# Reading mutations in an antibody Fv against a Micromonospora flavin reductase

The target is a flavin reductase from Micromonospora, or possibly one domain of it.

Target sequence: MTTHGPVMPIWSCGGCGLPWPCTTRKRELRAEYADAPVSLALYLGGYLVQATEDMPWTPAGVLHRRFLGWARR

Starting Fv, numbered sequentially along each chain: VH: QVQLVQSGAEVKKPGASVKVSCKASGYTFTSQVIHWVRQAPGQGLEWMGYIDPDDGGTSYHQNFKDRVTMTRDTSISTAYMELSRLRSDDTAVYYCARVRISKRTLTLEEIWGQGTTVTVSS VL: DIVMSQSPSSLSASVGDRVTITCKSSQSLLESPYGYSPSAWYQQKPGKSPKLLIYWLSNRASGVPDRFSGSGSGTDFTLTISSLQPEDFATYYCQQSYDEWTFGQGTKLEIK

Computed backbone of the complex, before any changes:
């Protein structure tokens, strides 16, 4: 169980106060999904859908890079 | 009562390192990250990064990533910030801070340490 | 980095005055119509650590008097002190937490 979950609708990390997913959460998710990149993309995609509803004034490409762009490693 | 108490003032020469401590009390040390922020004399605030005391993981600002090391000792509820290859423009007050967000009430609290003055001079 | 440009750099006012301090971000911090922007205001007195006044655009931190309020629109953010008190002599900083923490350069408030 992580303390680095998103606080909606502001999408700040509850553990550090920076934008979710924060550096710590990314590290946790890389370890949890180390051999499951499709599952990680689905997990993040579910959050991205909610984030586009909560942050409609943020360009979709910006949100896509924020939520999924880091996970291609 | 939640408190962050920092180590005392330091005087260093250029090229040396400094390690500042931040001791937490009054809450579960591993539950929230510790941010580090500095303030040069007569200047504003500059964020340096954070450490997650639970697993020791860090996030550093680009300007410090090659010189800063943040660590912690969970047995004494203490976070550390070490800055190496010191320059005169590293002279500043260094602060630790903890942010707590309550999802239930959608509120935010911050607690700051008292600051540690680091002077770098030849 | 998102740059926070704060004005004025210093300000002199009398007890009882309404004071405004502004901050401009290098990119929009508005993400929704719900008013939860990742912006904040801090007060710092000489020799003391910063004290959070306002977070998420307009939320007052615990124990902060009602005379302090925050507002914003896009890239423009305002801290207002509705009736200045002698204890409000301090330097004030805006902050963004959208990308990391970036602070404005500060506004020194002097009370006549």
């Amino acid at each position: 169980m992580t303390t680095h979950g998103p606080v909606m609708p502001i999408w700040s990390c509850g553990g550090c106060g920076l934008p979710w997913p924060c550096t710590t959460r990314k590290r946790e998710l890389r370890a949890e999904y180390a051999d499951a990149p499709v599952s990680l993309a689905l997990y993040l995609g579910g959050y991205l859908v909610q984030a586009t509803e909560d942050m409609p004034w943020t360009p979709a490409g910006v949100l896509h890079r924020r939520f999924l762009g880091w996970a291609r490693r | 009562q939640v408190q962050l108490v920092q180590s005392g003032a330091e005087v260093k020469k250029p090229g040396a390192s400094v390690k500042v401590s931040c001791k937490a009390s009054g809450y579960t040390f591993t539950s929230q990250v510790i941010h580090w922020v500095r303030q040069a004399p007569g200047q504003g605030l500059e964020w340096m990064g954070y450490i997650d005391p639970d697993d020791g993981g860090t996030s550093y600002h680009q300007n410090f990533k090659d010189r800063v090391t943040m660590t912690r000792d969970t047995s004494i509820s203490t976070a550390y910030m070490e800055l190496s290859r010191l320059r005169s423009d590293d002279t500043a007050v260094y602060y630790c801070a903890r942010v707590r967000i309550s999802k239930r009430t959608l509120t935010l609290e911050e607690i700051w340490g008292q600051g540690t003055t680091v002077t770098v001079s030849s | 980095d998102i740059v926070m440009s704060q004005s004025p750099s210093s300000l002199s006012a009398s007890v009882g005055d309404r004071v405004t301090i502004t901050c401009k971000s290098s990119q929009s911090l508005l993400e929704s119509p719900y008013g939860y922007s990742p912006s904040a205001w801090y007060q710092q007195k000489p020799g003391k650590s910063p004290k959070l006044l306002i977070y998420w655009l307009s939320n007052r931190a615990s124990g902060v008097p009602d005379r302090f309020s925050g507002s914003g629109s896009g890239t423009d953010f305002t801290l207002t002190i509705s009736s200045l008190q002698p204890e409000d002599f301090a330097t004030y900083y805006c902050q963004q937490s959208y990308d990391e923490w970036t602070f404005g350069q500060g506004t020194k408030l002097e009370i006549k």

All structures and binding changes described here are computed predictions, not laboratory measurements.

## 1. Light-chain Glu100Val

Light-chain Glu100, in CDR-L3, only grazes target Leu18. Valine replaces its negative charge with a small, branched hydrocarbon. As far as binding the target goes, Glu100Val is predicted to be neutral, so the starting design remains the parent, the best design so far.

Valine makes the same marginal contact, which may explain why the added hydrophobicity earns nothing. Elsewhere, target Arg27 trades a hydrogen bond with the heavy-chain Thr58 backbone for a salt bridge with heavy-chain Asp55.

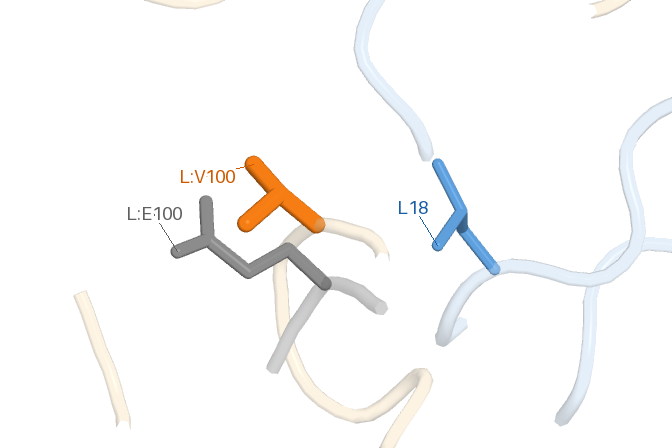
Light-chain Glu100Val beside target Leu18, with the old side chain gray, the new one orange and the target blue. Throughout, dashed lines are the polar contacts of just the one model drawn; the description keeps to bonds found in a majority of the models.

## 2. Heavy-chain Gln32Asp

Heavy-chain Gln32, in CDR-H1, lightly brushes target Gly14 and Gly15. Aspartate is shorter and negatively charged. The prediction flags Gln32Asp as a possible affinity loss, and the parent stays.

This design cannot be placed reliably on the target, so its contacts are unknown. One possibility is that a carboxylate is poorly accommodated beside the backbone carbonyls of the target's glycine-rich loop.

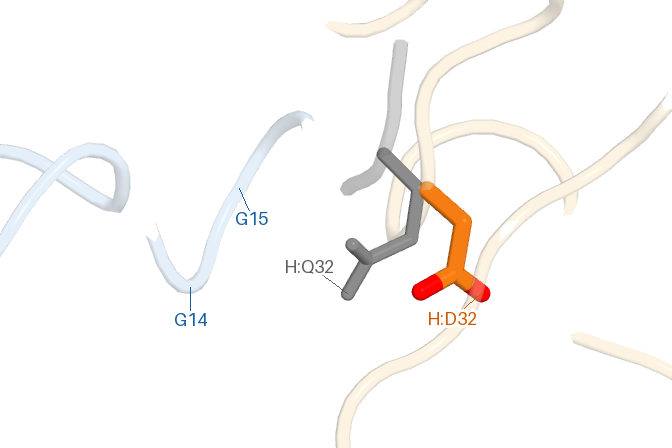
Heavy-chain Gln32Asp with target Gly14 and Gly15.

## 3. Light-chain Tyr36Phe

Light-chain Tyr36, in CDR-L1, rests against target Ile10. Phenylalanine keeps the ring and removes the hydroxyl. Judged against the parent, Tyr36Phe confers essentially no change in predicted binding and is not kept.

The new ring lies against target Pro9 and Ile10. This nonpolar patch appears to use the aromatic surface and to have little need of the hydroxyl.

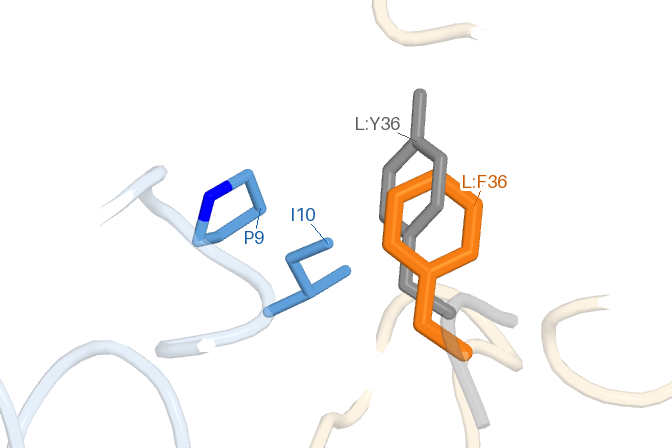
Light-chain Tyr36Phe with target Pro9 and Ile10.

## 4. Light-chain Trp101Tyr

Light-chain Trp101, in CDR-L3, makes only glancing contact with target Leu18. Tyrosine offers a smaller ring tipped with a hydroxyl. One would expect the Trp101Tyr design to bind the target more tightly than the parent, and it becomes the new parent.

Tyrosine settles against target Leu18 and hydrogen-bonds to the backbone of target Cys16, although heavy-chain Val33 loses its packing against target Gly15. A closer fit to this target loop is the likely benefit.

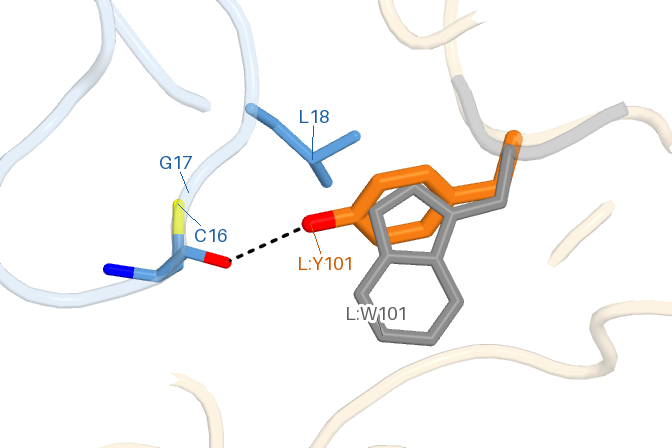
Light-chain Trp101Tyr with target Cys16, Gly17 and Leu18.

## 5. Heavy-chain Gly57Tyr

Heavy-chain Gly57, in CDR-H2, sits just within reach of target Arg27. Tyrosine puts a large ring where there was no side chain. Incorporating Gly57Tyr is predicted to reduce affinity, so glycine stays.

The ring lies against Thr23, Thr24 and Arg27 on a target helix, so contacts alone do not explain the loss. Glycine allows backbone angles that other residues resist, and this CDR may depend on that freedom.

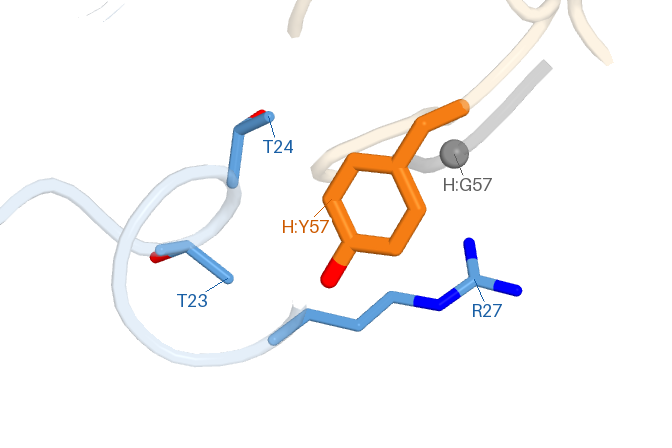
Heavy-chain Gly57Tyr with target Thr23, Thr24 and Arg27.

## 6. Heavy-chain Tyr50Asn

Heavy-chain Tyr50, in CDR-H2, presses against target Cys16 and Leu18 and hydrogen-bonds to the backbone and side chain of target Thr24. Asparagine is polar and much shorter. For binding to the target, Tyr50Asn is predicted to be detrimental, and it is set aside.

Asparagine scarcely reaches any of these residues. Heavy-chain Val33 and His35 gain some packing, while heavy-chain Asp52 comes near the like charge of target Glu28. Losing the ring's packing and the hydrogen bonds probably dominates.

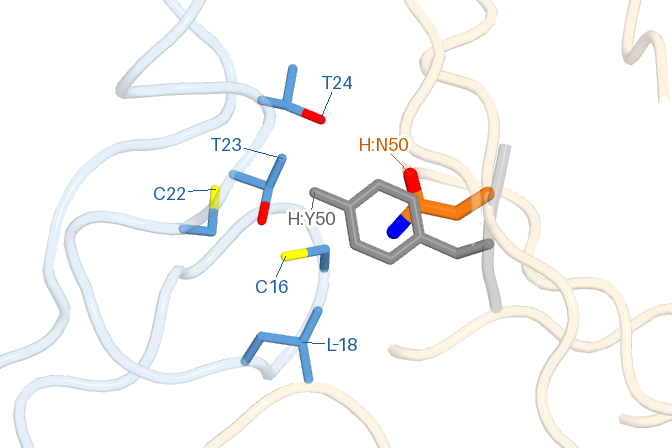
Heavy-chain Tyr50Asn with target Cys16, Leu18 and Thr24.

## 7. Light-chain Tyr101His

Light-chain Tyr101 contacts target Leu18 and hydrogen-bonds to the target Cys16 backbone. Histidine has a smaller, more polar ring. Tyr101His is flagged in the prediction as a possible affinity loss, so the parent keeps tyrosine.

Histidine preserves the leucine contact but not the hydrogen bond. Taken with the tryptophan result, this suggests that tyrosine's particular length and shape suit the site.

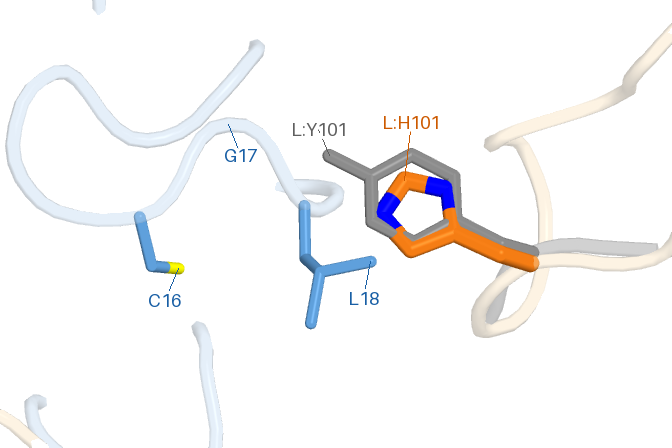
Light-chain Tyr101His with target Cys16, Gly17 and Leu18.

## 8. Heavy-chain Val33Ala

Heavy-chain Val33, in CDR-H1, forms a backbone-to-backbone hydrogen bond with target Gly15 and leans on target Cys16. Alanine trims the side chain to a methyl group. Judged against the parent, Val33Ala confers improved predicted binding and is carried forward.

Alanine keeps these interactions, while light-chain Tyr101 loses its hydrogen bond to target Cys16, so that bond appears dispensable here. The contacts do not account for the gain, though a smaller side chain may ease crowding where the backbones meet.

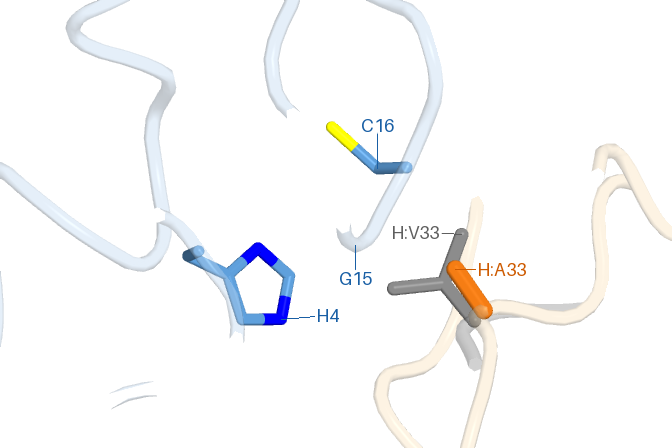
Heavy-chain Val33Ala with target His4, Gly15 and Cys16.

## 9. Heavy-chain Gly57Ala

Heavy-chain Gly57 lies at the fringe of target Arg27, and alanine adds just a methyl group. One would expect the Gly57Ala design to bind more weakly than the parent, which stays in place.

Alanine only skims target Thr24 and Arg27. Since small and large replacements both fare worse, a backbone preference for glycine is a more plausible explanation than bulk alone.

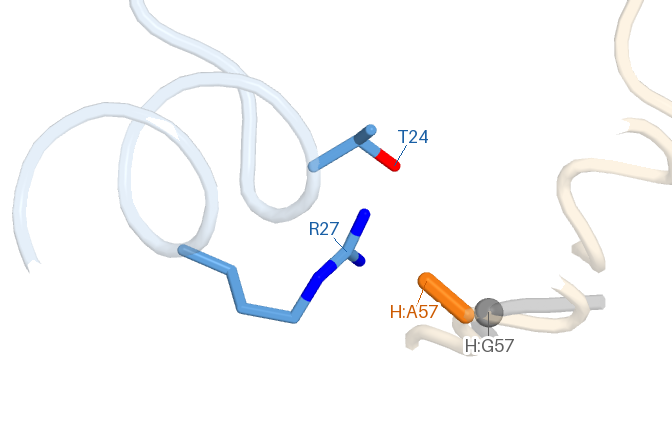
Heavy-chain Gly57Ala with target Thr24 and Arg27.

## 10. Light-chain Leu30Glu

Light-chain Leu30, in CDR-L1, lies against target Trp57. Glutamate brings a negative charge to this nonpolar contact. Incorporating Leu30Glu is predicted to leave affinity about the same, and leucine is retained.

Glutamate also rests on the tryptophan. Its methylene groups may supply enough contact while the carboxylate stays in water.

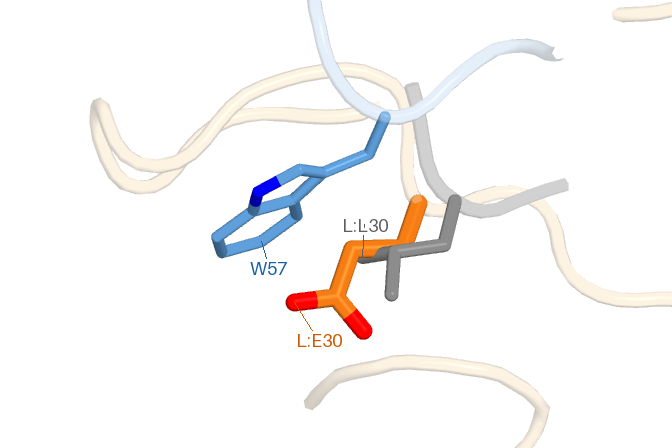
Light-chain Leu30Glu with target Trp57.

## 11. Light-chain Glu100Leu

Light-chain Glu100 still has only a faint contact with target Leu18. Leucine is nonpolar and reaches farther than valine. Where target binding is concerned, Glu100Leu is computed to be neutral, leaving the parent unchanged.

The contact remains faint, although heavy-chain Leu106 gains packing against target Pro9. With glutamate, valine and leucine performing alike, this position seems peripheral.

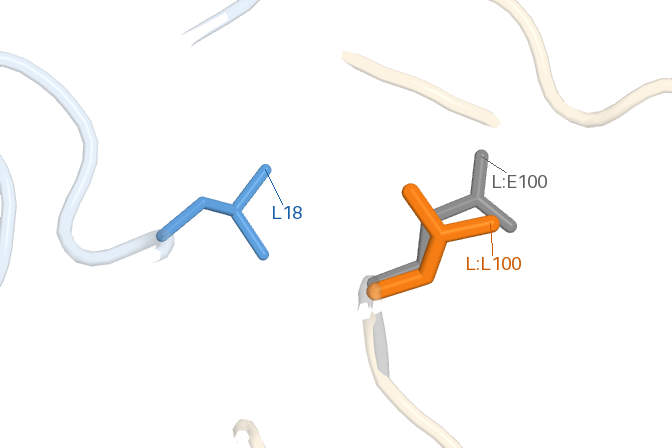
Light-chain Glu100Leu with target Leu18.

## 12. Heavy-chain Asp52His

Heavy-chain Asp52, in CDR-H2, sits against target His4 and hydrogen-bonds to it. Histidine replaces the compact carboxylate with a bulkier, mostly neutral ring. The prediction flags Asp52His for a possible large affinity loss, and it is dropped.

The new ring touches target His4 without the hydrogen bond. Also gone are the hydrogen bonds from heavy-chain Tyr50 to the target Thr24 backbone and from heavy-chain Ser59 to target Thr23, along with the salt bridge between light-chain Glu31 and target Arg66. The ring may shift the wider interface.

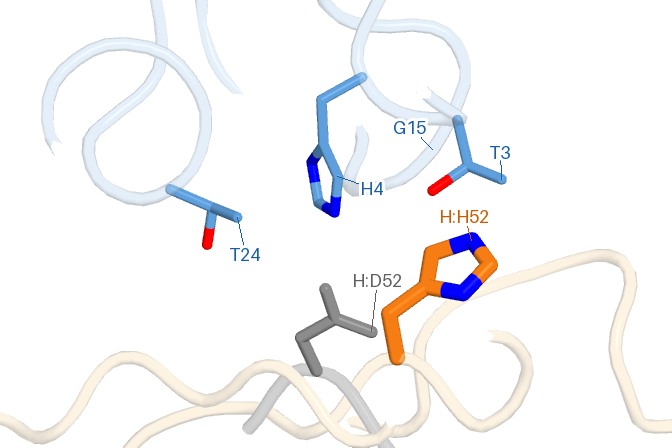
Heavy-chain Asp52His with target Thr3, His4, Gly15 and Thr24.

## 13. Heavy-chain Tyr50Trp

Heavy-chain Tyr50 bridges target Cys16 and Leu18, in a loop, and target Thr24, in a helix. Tryptophan enlarges the ring system and lacks the hydroxyl. Judged against the parent, Tyr50Trp confers greatly diminished predicted binding and is not adopted.

No dependable bound arrangement emerges, so any explanation is tentative. The indole may be too wide for the space and unable to reproduce tyrosine's hydrogen bonds.

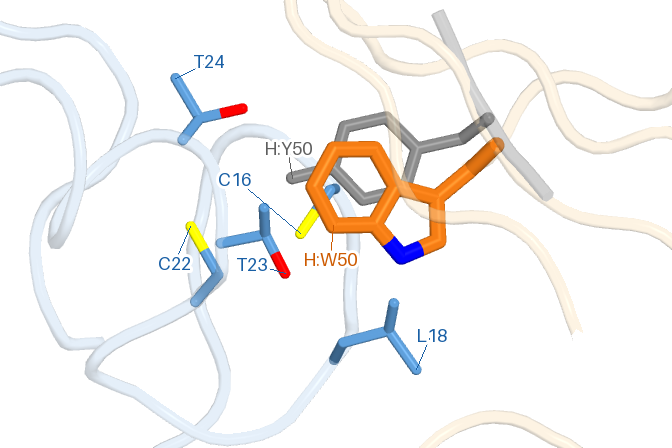
Heavy-chain Tyr50Trp, overlaid on the parent's pose, with target Cys16, Leu18 and Thr24.

## 14. Light-chain Tyr98Asp

Light-chain Tyr98, in CDR-L3, grazes target Pro19, Thr58 and Val62. Aspartate is much smaller and acidic. One would expect the Tyr98Asp design to bind more tightly than the parent, which it replaces.

Aspartate keeps only a light touch on target Pro19. Light-chain Leu30 moves from target Trp57 to Met55, and light-chain Glu31 loses both its packing against target Met55 and its salt bridge to target Arg66. These changes offer no clear explanation, though removing a loosely engaged ring may let neighboring loops settle.

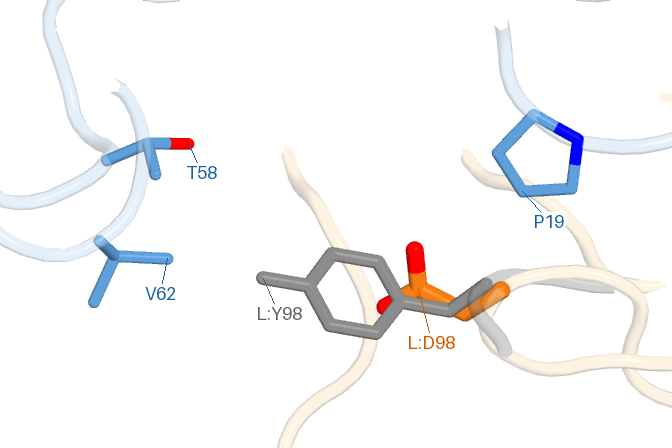
Light-chain Tyr98Asp with target Pro19, Thr58 and Val62.

## 15. Heavy-chain Asp54Lys

Heavy-chain Asp54, in CDR-H2, has no consistent contact with the target. Lysine reverses its charge and extends its reach. Incorporating Asp54Lys is predicted to boost affinity, and this design becomes the parent.

Lysine hydrogen-bonds to the backbone of target Met1, a plausible source of the gain. It may also temper the negative charge of a CDR whose Asp52 and Asp55 lie near target Glu28.

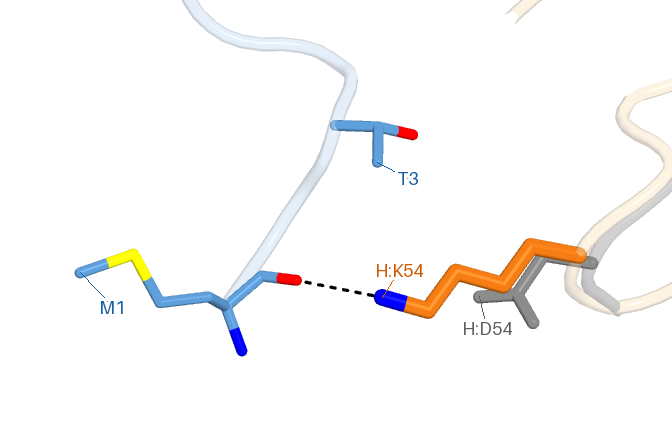
Heavy-chain Asp54Lys with target Met1 and Thr3.

## 16. Heavy-chain Tyr50Ile

Heavy-chain Tyr50 combines packing against target Cys16 and Leu18 with hydrogen bonding to target Thr24. Isoleucine is shorter, branched and entirely nonpolar. As far as binding goes, Tyr50Ile is predicted to be strongly detrimental, and tyrosine stays.

Isoleucine preserves the packing but loses the hydrogen bonds. Heavy-chain Trp47 also loses its packing against target Leu18, and heavy-chain Ser59 its bond to target Thr23, while heavy-chain Ile101 gains contact with target Gly14. The asparagine, tryptophan and isoleucine results together suggest that this site needs tyrosine's combination of ring and hydroxyl.

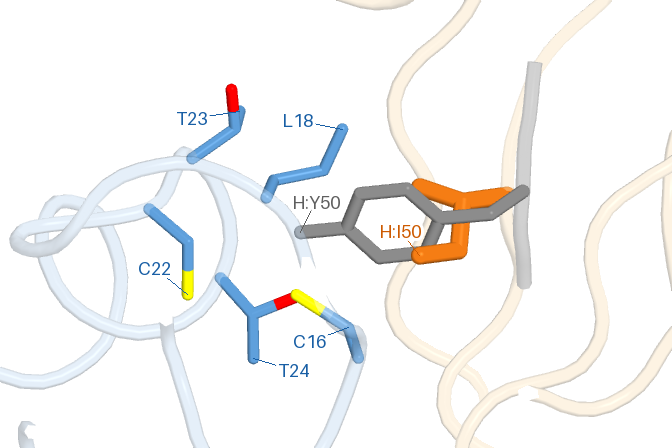
Heavy-chain Tyr50Ile with target Cys16, Leu18 and Thr24.

## 17. Heavy-chain Ser31Tyr

Heavy-chain Ser31, in CDR-H1, just reaches target Thr3. Tyrosine adds a large aromatic surface. The prediction flags Ser31Tyr as possibly making no difference to affinity, so the parent stands.

The ring merely brushes target Thr3 and Gly15. Most of its surface probably remains in solvent.

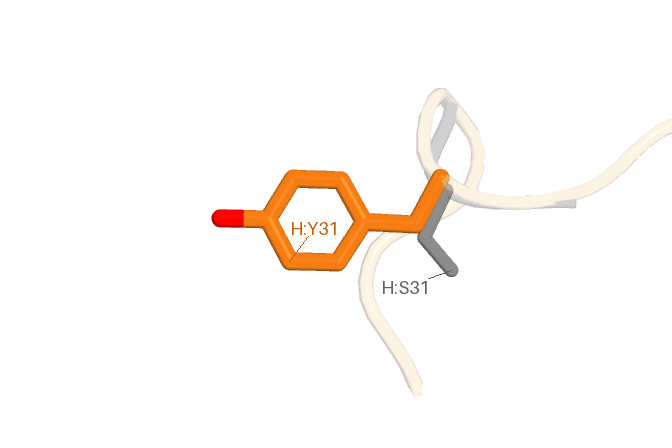
A close-up of heavy-chain Ser31Tyr.

## 18. Heavy-chain Ser31Lys

Heavy-chain Ser31, with its marginal contact to target Thr3, now becomes a long, positively charged lysine. Judged against the parent, Ser31Lys confers no appreciable change in predicted binding and is not kept.

Like tyrosine, lysine only skims target Thr3 and Gly15. The position appears too exposed for either bulk or positive charge to matter much.

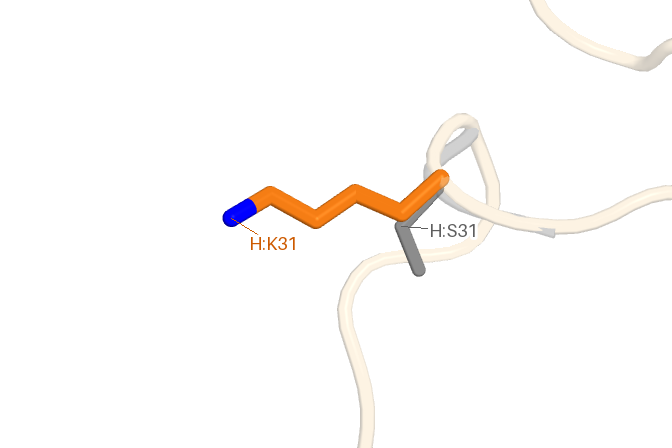
A close-up of heavy-chain Ser31Lys.

## The resulting design and the target's preferences

The best design overall is design 15, which carries heavy-chain Val33Ala and Asp54Lys with light-chain Tyr98Asp and Trp101Tyr. It is predicted to bind far better than the starting Fv, and its interface is modelled with confidence.

Final sequence: VH: QVQLVQSGAEVKKPGASVKVSCKASGYTFTSQAIHWVRQAPGQGLEWMGYIDPKDGGTSYHQNFKDRVTMTRDTSISTAYMELSRLRSDDTAVYYCARVRISKRTLTLEEIWGQGTTVTVSS VL: DIVMSQSPSSLSASVGDRVTITCKSSQSLLESPYGYSPSAWYQQKPGKSPKLLIYWLSNRASGVPDRFSGSGSGTDFTLTISSLQPEDFATYYCQQSDDEYTFGQGTKLEIK

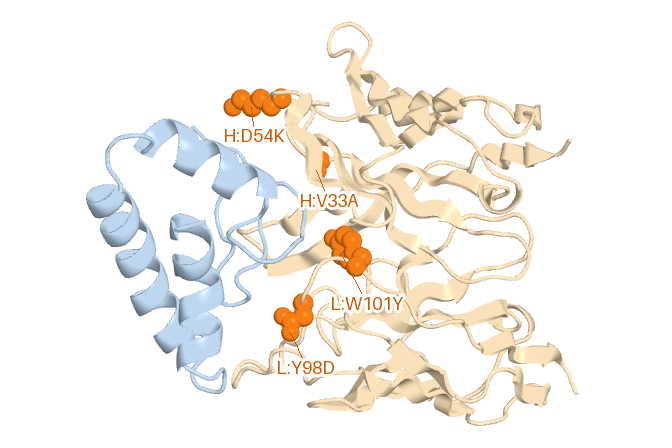
The whole final complex, with the target pale blue, the Fv pale orange and the side chains that differ from the start as orange spheres.

The predictions favor a close fit around the target loop from Gly15 to Leu18. Heavy-chain Tyr50 links that loop to target Thr24, apparently through a ring of suitable size carrying a hydroxyl. Around it, a small alanine is preferred to valine at heavy-chain position 33, and tyrosine to tryptophan or histidine at light-chain position 101. Heavy-chain His35 and Trp47 complete this modelled patch, although no mutation tests them.

In CDR-H2, the predictions favor a compact hydrogen-bonding aspartate at heavy-chain position 52 for target His4, a lysine at 54 that can reach the target Met1 backbone, and glycine at 57. At light-chain position 98, aspartate is preferred to tyrosine for reasons that remain unclear.

Further packing comes from CDR-H3 against target Val7 and Pro9, light-chain aromatic rings against target Pro9 and Ile10, and CDR-L1 against target Met55 to Trp57. Tyrosine and phenylalanine serve about equally at light-chain position 36. Light-chain positions 30 and 100 and heavy-chain position 31 tolerate the replacements tried without predicted benefit.

The predictions argue most strongly against replacing heavy-chain Tyr50 or putting histidine at heavy-chain position 52. They also disfavor adding a side chain to heavy-chain Gly57 and placing aspartate at heavy-chain position 32.